# Reading a nanobody interface, mutation by mutation

Target, a putative tellurite resistance protein from Caudoviricetes (possibly one domain of it): MFNLFKKKARNAAAEVKKFERKDLMEATVGIAVLIMWADGNAEDSERDKIAKVLANNPALAAFGPEVQSTFNRFDSLCKESGFMLAKVSIMREIQDVKGDPREMEDVLVTGLTVALADGELEEPEEKILRQVATAFGLRIDDYL

Starting nanobody, the first parent sequence: EVQLVESGGGLVQAGGSLRLSCVASGIDVSKRIMAWYRQPPGNERDWVATIIRKLKQYADSVKGRFTVSRDNAKNTLYLQMNSLEPEDTATYYCWDFANDIWGQGTLVTVSS

Structure prediction before any mutation:
């Protein structure tokens, strides 16, 4: 079970199940980057916020600096190739966890958490979440 | 300005129940990530429960006993606490993730 909120408690690391698979880490980072770029742009302040959320996630701790390097790779792809082409590639990475109900839910919950980090869910972000849920065979309305 | 006001704490016998309320202003709790934390006397603040839209997450120590919920019409977050144990004694806080804002807390004391 993925929980970004345990960092505020003394026992946060002991209570959080850490991700063990690189595919899950990459899918988790991938959906976060897609949400960040959902309206076709990513501002530096938004980029910094999301990078901090990912870097401070105890579930990703086993991967160390690989989380940041994966974030940078996907972010650069969006910036350099344009969002529409980058989205095709990043969606392929996200779908590497397809077929594992627990991992698919972890990825979708991460995306929802990132989308709500600034407050309320915006339409472009909801569209990304809906597309990922559809690709997983999940109903986004079970989470919204 | 975002404000969160907890209420519903008090003294209760072990095995009893309480429902805590967190009334929000300045935000719509139905659209936010909201959480409950608790601070036992002399200890650090511990995570209790989080609600993310329809998703609810709980600390292992409270699973099956506590339920987080909300009433959107009243803009209020709830924590239903059943089968209370002396170890649940703490000041309970609600928290708005996006703004990093806490309520003032409400004290729950569970006696043997």
């Amino acid at each position: 079970m993925f929980n970004l909120f345990k960092k505020k408690a003394r026992n946060a690391a002991a209570e959080v199940k850490k991700f063990e698979r690189k595919d899950l880490m990459e899918a988790t980072v991938g959906i976060a980057v897609l949400i960040m770029w959902a309206d076709g742009n990513a501002e530096d302040s938004e980029r910094d916020k999301i990078a901090k959320v990912l870097a401070n996630n105890p579930a990703l701790a086993a991967f160390g600096p690989e989380v940041q390097s994966t974030f940078n790779r996907f972010d650069s792809l969006c910036k350099e190739s344009g969002f529409m082409l980058a989205k095709v590639s990043i969606m392929r990475e996200i779908q590497d966890v397809k077929g594992d109900p627990r991992e698919m839910e972890d990825v979708l919950v991460t995306g929802l958490t990132v989308a709500l980090a600034d407050g309320e869910l915006e339409e472009p972000e909801e569209k990304i979440l809906r597309q990922v849920a559809t690709a997983f065979g999940l109903r986004i309305d079970d989470y919204l | 300005e975002v404000q969160l006001v907890e209420s519903g704490g008090g003294l209760v016998q072990a095995g009893g129940s309480l429902r805590l309320s967190c009334v929000a202003s300045g935000i719509d709790v139905s659209k936010r990530i909201m959480a409950w934390y608790r601070q036992p006397p002399g200890n650090e603040r511990d995570w209790v429960a989080t609600i993310i839209r329809k998703l609810k997450q709980y600390a292992d120590s409270v699973k099956g006993r506590f339920t987080v919920s909300r009433d959107n019409a009243k803009n209020t977050l709830y924590l239903q606490m059943n089968s209370l144990e002396p170890e649940d004694t703490a000041t309970y806080y609600c928290w708005d993730f996006a703004n990093d804002i806490w309520g003032q807390g409400t004290l729950v004391t569970v006696s043997s």

Residues are numbered sequentially along each chain. The site on the target combines an apolar helical patch (Val109, Leu112, Thr113, Leu116, Ala117) with the N-terminal segment around Met1 to Phe5, the acidic turn at Asp118 to Glu120, and the C-terminal stretch from Asp141 to Leu144. In the starting model, the binder's Ile33, Ile52 and Phe97 cover apolar surface, Lys54 reaches the C-terminal stretch, and Lys31 and Arg32 sit by the acidic turn. Every structure and every outcome here is computed; nothing has been measured.

## 1. Arg53Leu

In CDR2, the binder's Arg53 rests against the target's Leu144. Will the target be bound less tightly, by prediction, after Arg53Leu?

Prediction: No, more tightly. This variant becomes the parent sequence. Leu53 touches Leu116 as well as Leu144 on the target, probably because an apolar side chain suits these leucines better than a charged one.

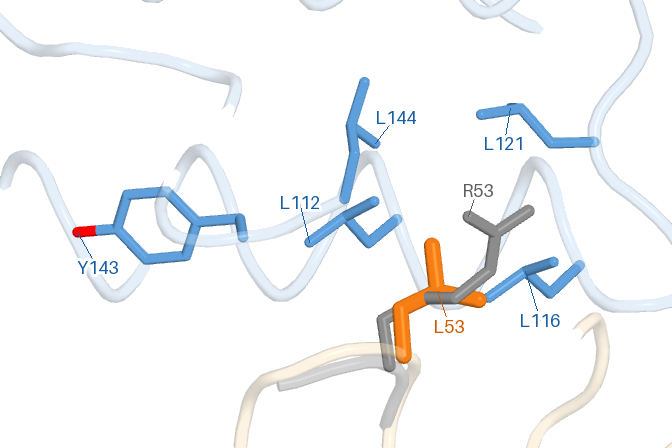
The Arg53Leu mutation, with the old side chain in gray, the new one in orange and target residues, including Leu116 and Leu144, in blue. In every panel, a dashed line is a polar contact in that particular model; a bond that most other predictions lack is treated as absent in the text.

## 2. Met34Leu, Lys54Arg and Phe97Leu

Met34 (CDR1) has no steady target contact. Lys54 (CDR2) hydrogen-bonds through its side chain to the backbone of the target's Asp141 and Leu144, and its own backbone pairs with that of Tyr143. Phe97 (CDR3) covers the target's Phe5, Thr113 and Ala117. Judge this variant: does predicted binding drop?

Prediction: Yes, it drops, and the parent sequence stays. Arg54 keeps every contact of Lys54, while Leu97 loses Thr113. The smaller side chain at 97 may cover less surface, but the three mutations are not separated.

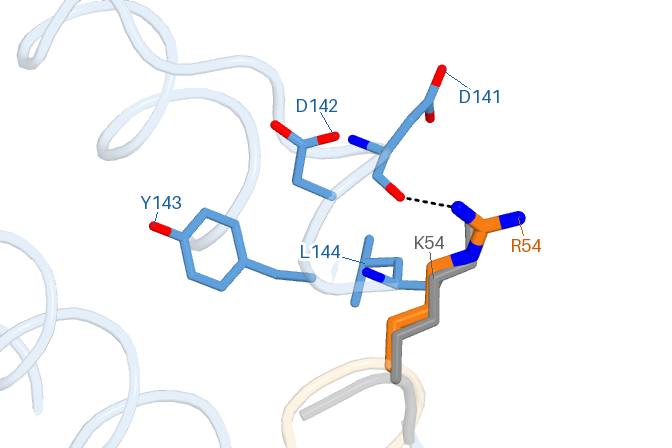
The Lys54Arg mutation beside the target's Asp141, Asp142, Tyr143 and Leu144.

## 3. Lys31Asn, Arg32Ser and Ile52Tyr

In CDR1, Lys31 touches the target's Glu120 and Arg32 touches Gly119; in CDR2, Ile52 lies on Phe5. Do these mutations push the predicted affinity up or down?

Prediction: Down, and by a lot; the parent sequence stays. The model gives no dependable placement, so new contacts cannot be read. Losing two positive charges beside an acidic turn may contribute, though the bulkier Tyr52 could matter too.

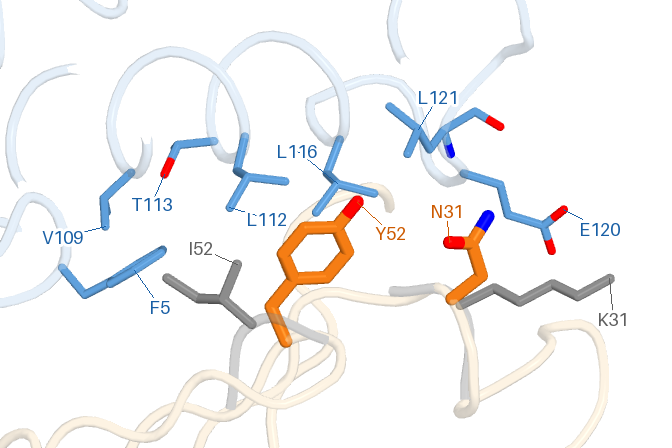
Ile52Tyr and Lys31Asn, laid onto the earlier design's pose, near the target's Phe5, Leu116 and Glu120.

## 4. Leu53Arg, Gln57Glu and Phe97Leu

Leu53 touches the target's Leu116 and Leu144, Gln57 (CDR2) touches Met1, and Phe97 covers Phe5, Thr113 and Ala117. How does this variant stack up against the parent sequence on predicted binding?

Prediction: Behind it, so the parent sequence stays. Arg53 keeps only Leu144, Glu57 has no steady contact, and Leu97 keeps only Ala117. The shared theme is probably lost apolar cover, with no single mutation to blame.

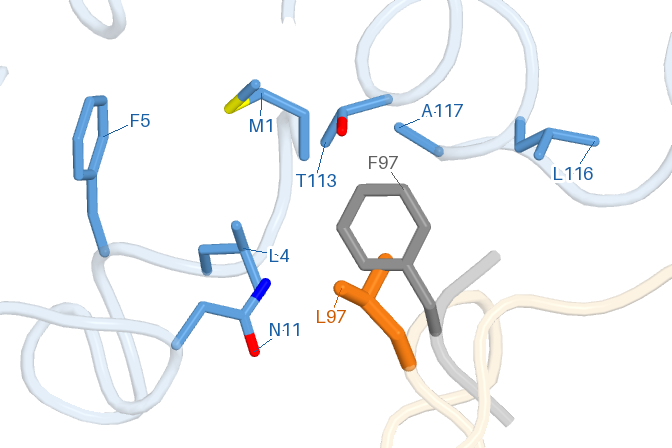
The Phe97Leu mutation near the target's Phe5, Thr113 and Ala117.

## 5. Ile33Leu, Lys54Arg and Trp95Ser

Ile33 (CDR1) touches the target's Phe5, Thr113 and Leu116. Lys54 holds the C-terminal stretch as before, and Trp95 (CDR3) lies on Phe5. Is this variant predicted to bind the target less or more avidly than the parent sequence?

Prediction: Far less avidly; the parent sequence stays. No reliable pose emerges, so the contacts are silent. Serine gives up tryptophan's large aromatic surface, a plausible cost, but the mutations arrive together.

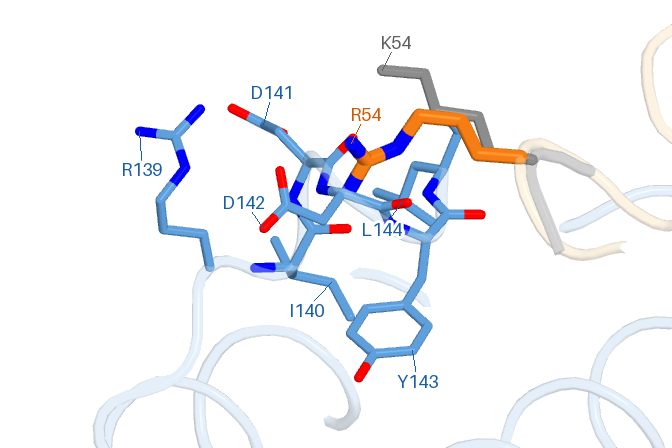
Lys54Arg, laid onto the earlier design's pose, near the target's Asp141, Asp142 and Tyr143.

## 6. Lys54Arg and Phe97Leu

This is variant 2 without the change at 34. Lys54 bonds with the target's C-terminal stretch, and Phe97 covers Phe5, Thr113 and Ala117. Say what the pair does to the predicted interaction.

Prediction: It loosens the interaction, and the parent sequence stays. Arg54 again reproduces the lysine's contacts. Leu97 gains Leu4 but loses Thr113, which hints that the smaller residue at 97 is the weak point, without proving it.

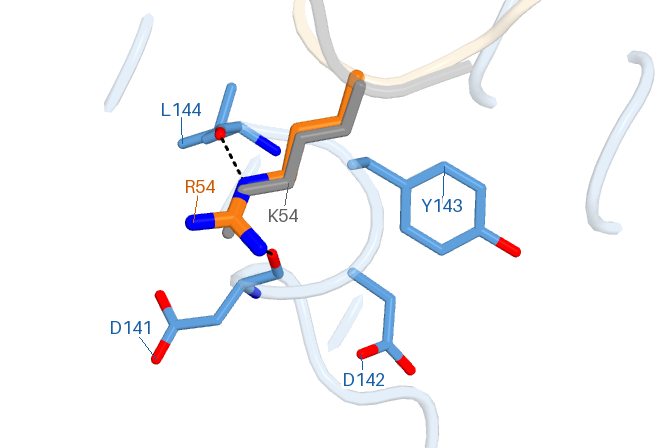
The Lys54Arg mutation beside the target's Asp141, Asp142, Tyr143 and Leu144.

## 7. Gln57Leu

Gln57 touches the target's Met1. Will the target be bound less tightly, by prediction, after Gln57Leu?

Prediction: No, about equally tightly; the parent sequence stays. Leu57 only grazes Phe5 and Val109. Elsewhere, Ile52 gains Leu112 while Arg32 loses Gly119. Position 57 probably contributes little, whether polar or apolar.

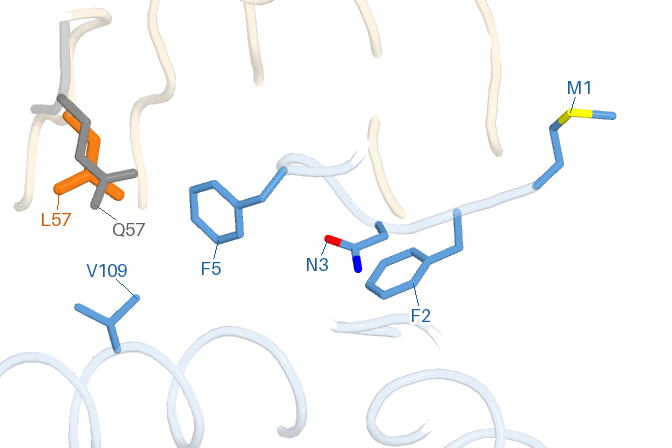
The Gln57Leu mutation near the target's Met1, Phe5 and Val109.

## 8. Leu55Val, Phe97Leu and Asp100Glu

Leu55 (CDR2) touches the target's Met1 and Val109, and Phe97 covers Phe5, Thr113 and Ala117. Asp100 (CDR3) has no steady contact in this parent. Judge this variant: does predicted binding drop?

Prediction: No, it climbs, and this variant becomes the parent sequence. Val55 now touches Tyr143, Leu97 keeps Phe5 and Ala117, and Glu100 still has no steady contact. The contacts do not explain the gain, and it belongs to the trio, not to any one member.

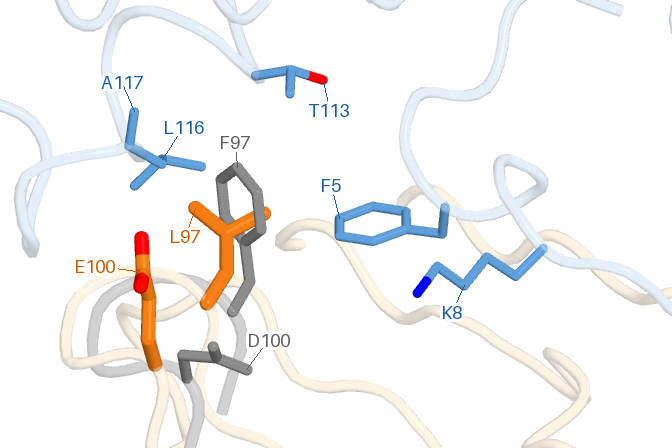
Phe97Leu and Asp100Glu near the target's Phe5, Lys8, Thr113 and Ala117.

## 9. Met34Leu and Lys54Arg

Met34 still lacks a steady target contact, and Lys54 still bonds with Asp141, Tyr143 and Leu144. Does this pair push the predicted affinity up or down?

Prediction: Neither direction, it seems; the parent sequence stays. Arg54 keeps all the lysine's contacts, and Leu34 makes none. Arginine probably substitutes well here because it keeps the positive charge beside acidic Asp141 and Asp142.

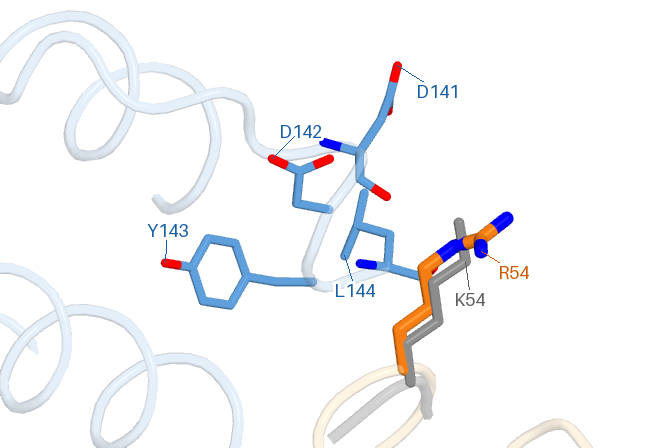
The Lys54Arg mutation beside the target's Asp141, Asp142, Tyr143 and Leu144.

## 10. Ile33Phe and Thr50Asn

Ile33 touches the target's Phe5, Thr113 and Leu116; Thr50 (CDR2) touches Phe5. How does this variant stack up against the parent sequence on predicted binding?

Prediction: Ahead of it, so it becomes the parent sequence. Phe33 touches Leu4, Thr113 and Leu116, and the side chain of Asn50 hydrogen-bonds to the backbone of Phe2. Wider aromatic cover and a new polar bond may both help; the pair is not separated.

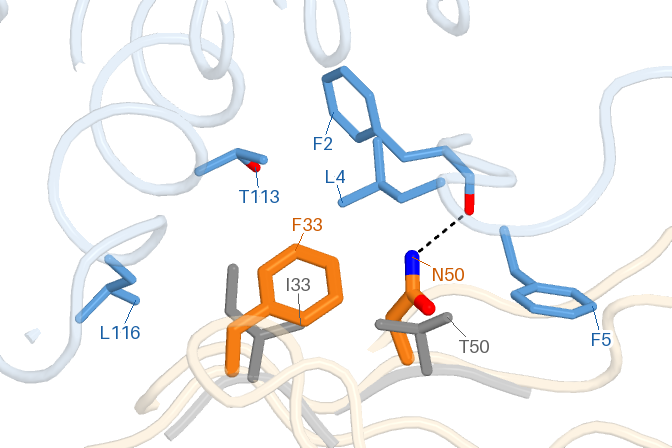
Ile33Phe and Thr50Asn near the target's Phe2, Leu4, Thr113 and Leu116.

## 11. Asn50Ile

Asn50 hydrogen-bonds to the backbone of the target's Phe2. Is the Asn50Ile variant predicted to bind less or more avidly than the parent sequence?

Prediction: Far less avidly; the parent sequence stays. Ile50 finds no steady contact, and Val55 loses Val109. Isoleucine's side chain cannot hydrogen-bond, which likely accounts for much of the fall.

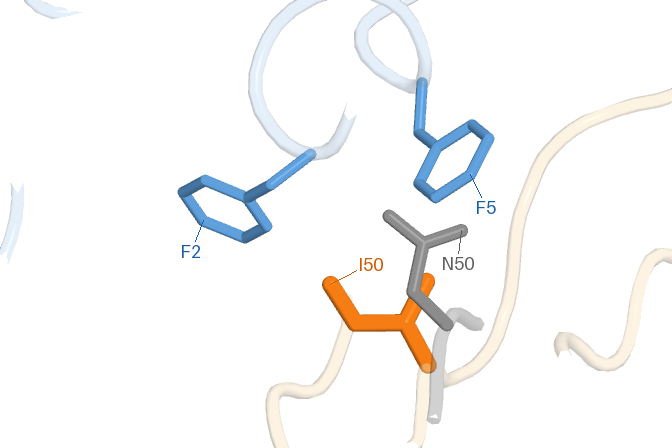
The Asn50Ile mutation near the target's Phe2 and Phe5.

## 12. Arg32Asp and Val55Ile

Arg32 touches the target's Gly119, and Val55 touches Val109 and Tyr143. Say what this pair does to the predicted interaction.

Prediction: It loosens the interaction severely, and the parent sequence stays. The binder shifts on the target. Ile55 reaches Glu105, Val109, Leu112 and Tyr143, yet Asp32 has no steady contact and Lys54 loses its bond to Asp141. A negative charge near Asp118 and Glu120 is a likely problem, though the larger Ile55 may share the blame.

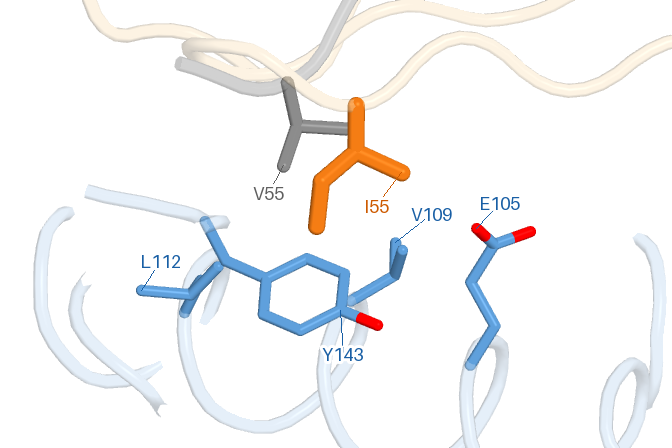
The Val55Ile mutation near the target's Glu105, Val109, Leu112 and Tyr143.

## 13. Asn50Thr and Gln57Leu

Asn50 bonds to the backbone of the target's Phe2, while Gln57 merely grazes Met1, Phe2 and Val109. Will the target be bound less tightly, by prediction, after both mutations?

Prediction: Yes, less tightly; the parent sequence stays. Thr50 has no steady contact, and Leu57 grazes only Val109. Since Gln57Leu alone was level in an earlier parent, the lost bond at 50 is the likelier cause.

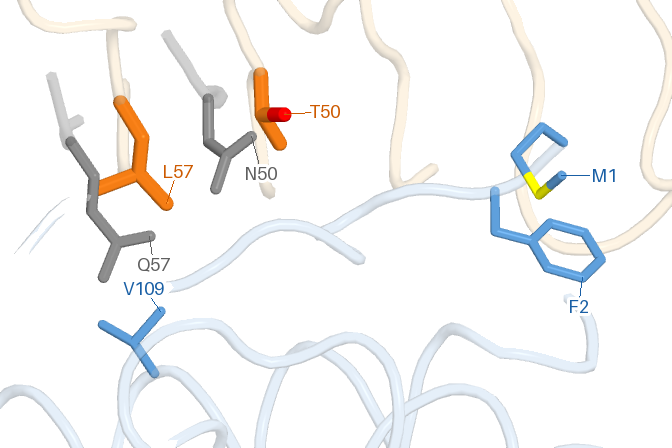
Gln57Leu and Asn50Thr near the target's Met1, Phe2 and Val109.

## 14. Ile52Pro, Leu53Gly and Leu97Val

Ile52 lightly brushes the target's helical patch and Tyr143, Leu53 touches Leu116 and Leu144, and Leu97 touches Leu4 and Ala117. Judge this variant: does predicted binding drop?

Prediction: Yes, it drops steeply, and the parent sequence stays. The model cannot settle on a pose. Glycine has no side chain to cover the target's leucines, a probable loss, but the three changes cannot be told apart.

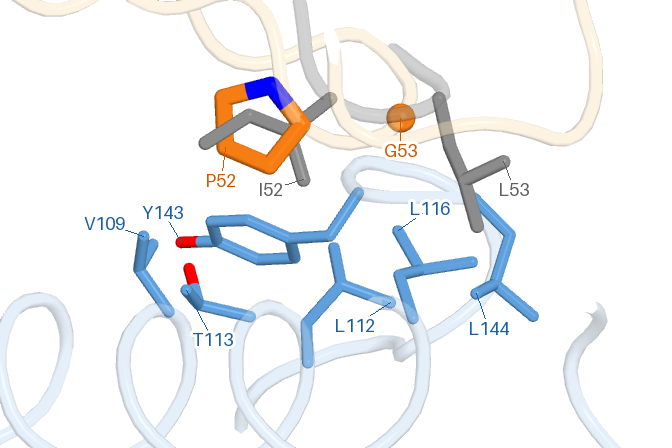
Ile52Pro and Leu53Gly near the target's Val109, Leu116, Tyr143 and Leu144.

## 15. Arg32Leu and Ala98Arg

Arg32 touches the target's Gly119. Ala98 (CDR3) touches Asp118, and its backbone hydrogen-bonds to Lys49. Does this pair push the predicted affinity up or down?

Prediction: Down, by a wide margin; the parent sequence stays. The binder shifts: Leu32 has no steady contact, and Arg98 touches Ala117 and Asp118 without the bond to Lys49. Arginine is probably too bulky for alanine's place, though Arg32Leu may also contribute.

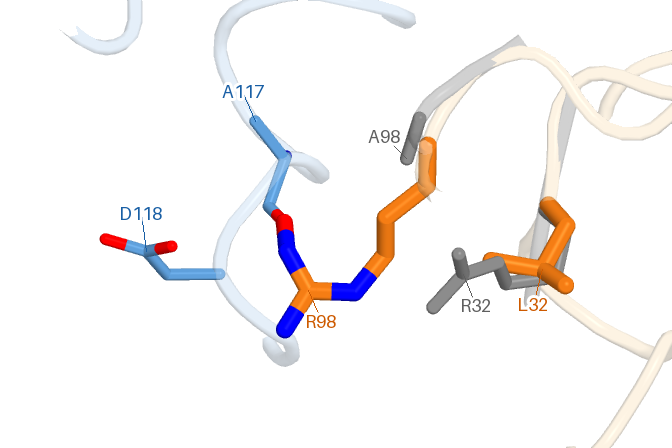
Ala98Arg and Arg32Leu near the target's Ala117 and Asp118, with the old binder laid onto the new pose.

## 16. Trp95Ile

Trp95 touches the target's Leu4. How does the Trp95Ile variant stack up against the parent sequence on predicted binding?

Prediction: Behind it, so the parent sequence stays. Ile95 has no steady contact, and the binder shifts: Phe33 trades Leu116 for Val109, and Leu97 loses Ala117. The likely reason is that isoleucine is too small to replace tryptophan's broad surface.

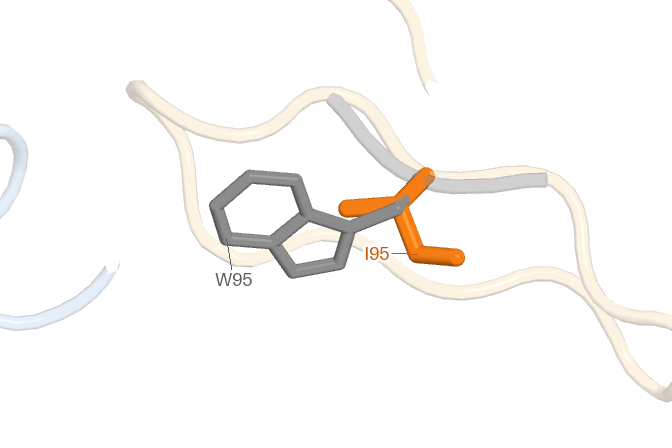
The Trp95Ile mutation, with the old binder laid onto the new pose and no target residue close enough to be drawn.

## 17. Arg32Thr and Leu97Ile

Arg32 touches the target's Gly119, and Leu97 touches Leu4 and Ala117. Is this variant predicted to bind less or more avidly than the parent sequence?

Prediction: Less avidly; the parent sequence stays. Thr32 only skims Leu116, and Ile97 keeps Ala117 but loses Leu4. Loss of the positive charge near the acidic turn may matter, but the pair hides each share.

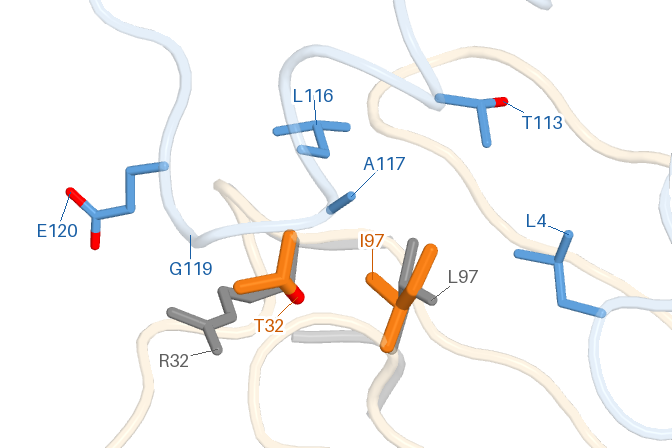
Leu97Ile and Arg32Thr near the target's Leu4, Leu116, Ala117 and Gly119.

## 18. Lys54Tyr

Lys54 bonds through its side chain to the backbone of the target's Asp141, pairs backbone to backbone with Tyr143, and touches Asp142 and Leu144. Say what Lys54Tyr does to the predicted interaction.

Prediction: It loosens the interaction drastically, and the parent sequence stays. No trustworthy pose remains. Tyrosine lacks the positive charge that both lysine and arginine offer this acidic stretch, a likely reason for the fall.

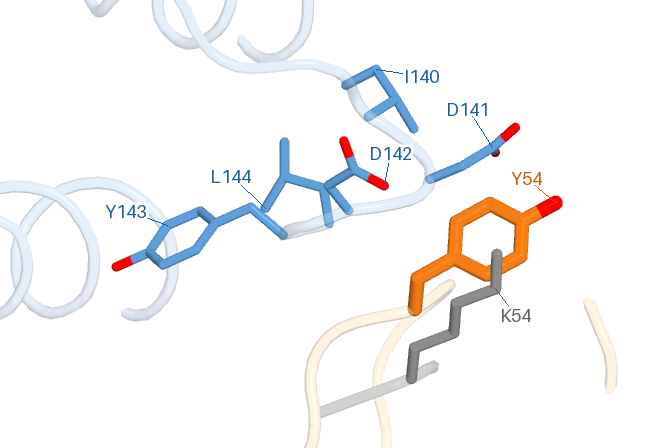
The Lys54Tyr mutation near the target's Asp141, Asp142, Tyr143 and Leu144.

## The best design

The overall best is the variant from trial 10. It carries Ile33Phe, Thr50Asn, Arg53Leu, Leu55Val, Phe97Leu and Asp100Glu, and is predicted to bind far more strongly than the starting design.

Best design: EVQLVESGGGLVQAGGSLRLSCVASGIDVSKRFMAWYRQPPGNERDWVANIILKVKQYADSVKGRFTVSRDNAKNTLYLQMNSLEPEDTATYYCWDLANEIWGQGTLVTVSS

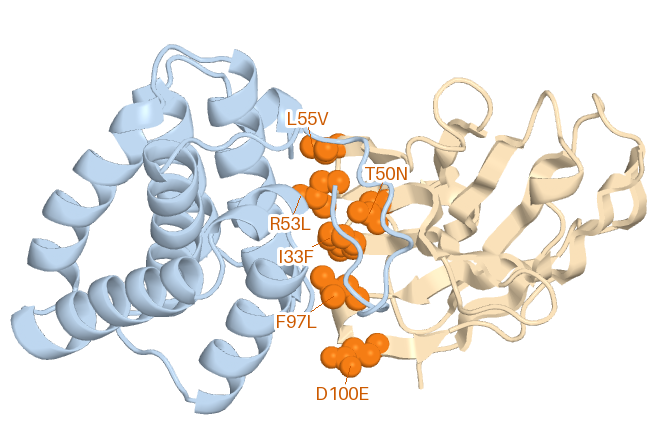
The whole final complex, with the target in pale blue, the binder in pale orange and the side chains that differ from the start as orange spheres.

## What this target wants from a binder

The predictions favor a positive charge at binder position 54, by the target's Asp141 and Asp142: lysine serves, arginine held level when paired with Met34Leu, and tyrosine alone fails badly. They favor asparagine at 50, bonded to the backbone of Phe2; isoleucine alone is costly there. Leucine at 53 suits the target's Leu116 and Leu144 better than arginine does, and tryptophan at 95 should stay large and aromatic.

Other lessons are softer, because mutations came together. Phenylalanine at 33 and valine at 55 arrived in winning combinations. Arginine at 32 looks worth keeping near the acidic turn, since every variant replacing it fell, always with other changes. Isoleucine at 52 and small alanine at 98 also look best left alone. Position 97 remains unclear: leucine sits in the best design, yet appeared in several weaker variants, and valine and isoleucine fared no better in company. Position 57 seems forgiving.

What to avoid, then, is negative charge beside Asp118 and Glu120, lost apolar cover over the leucines, and an apolar side chain where Asn50 makes its bond.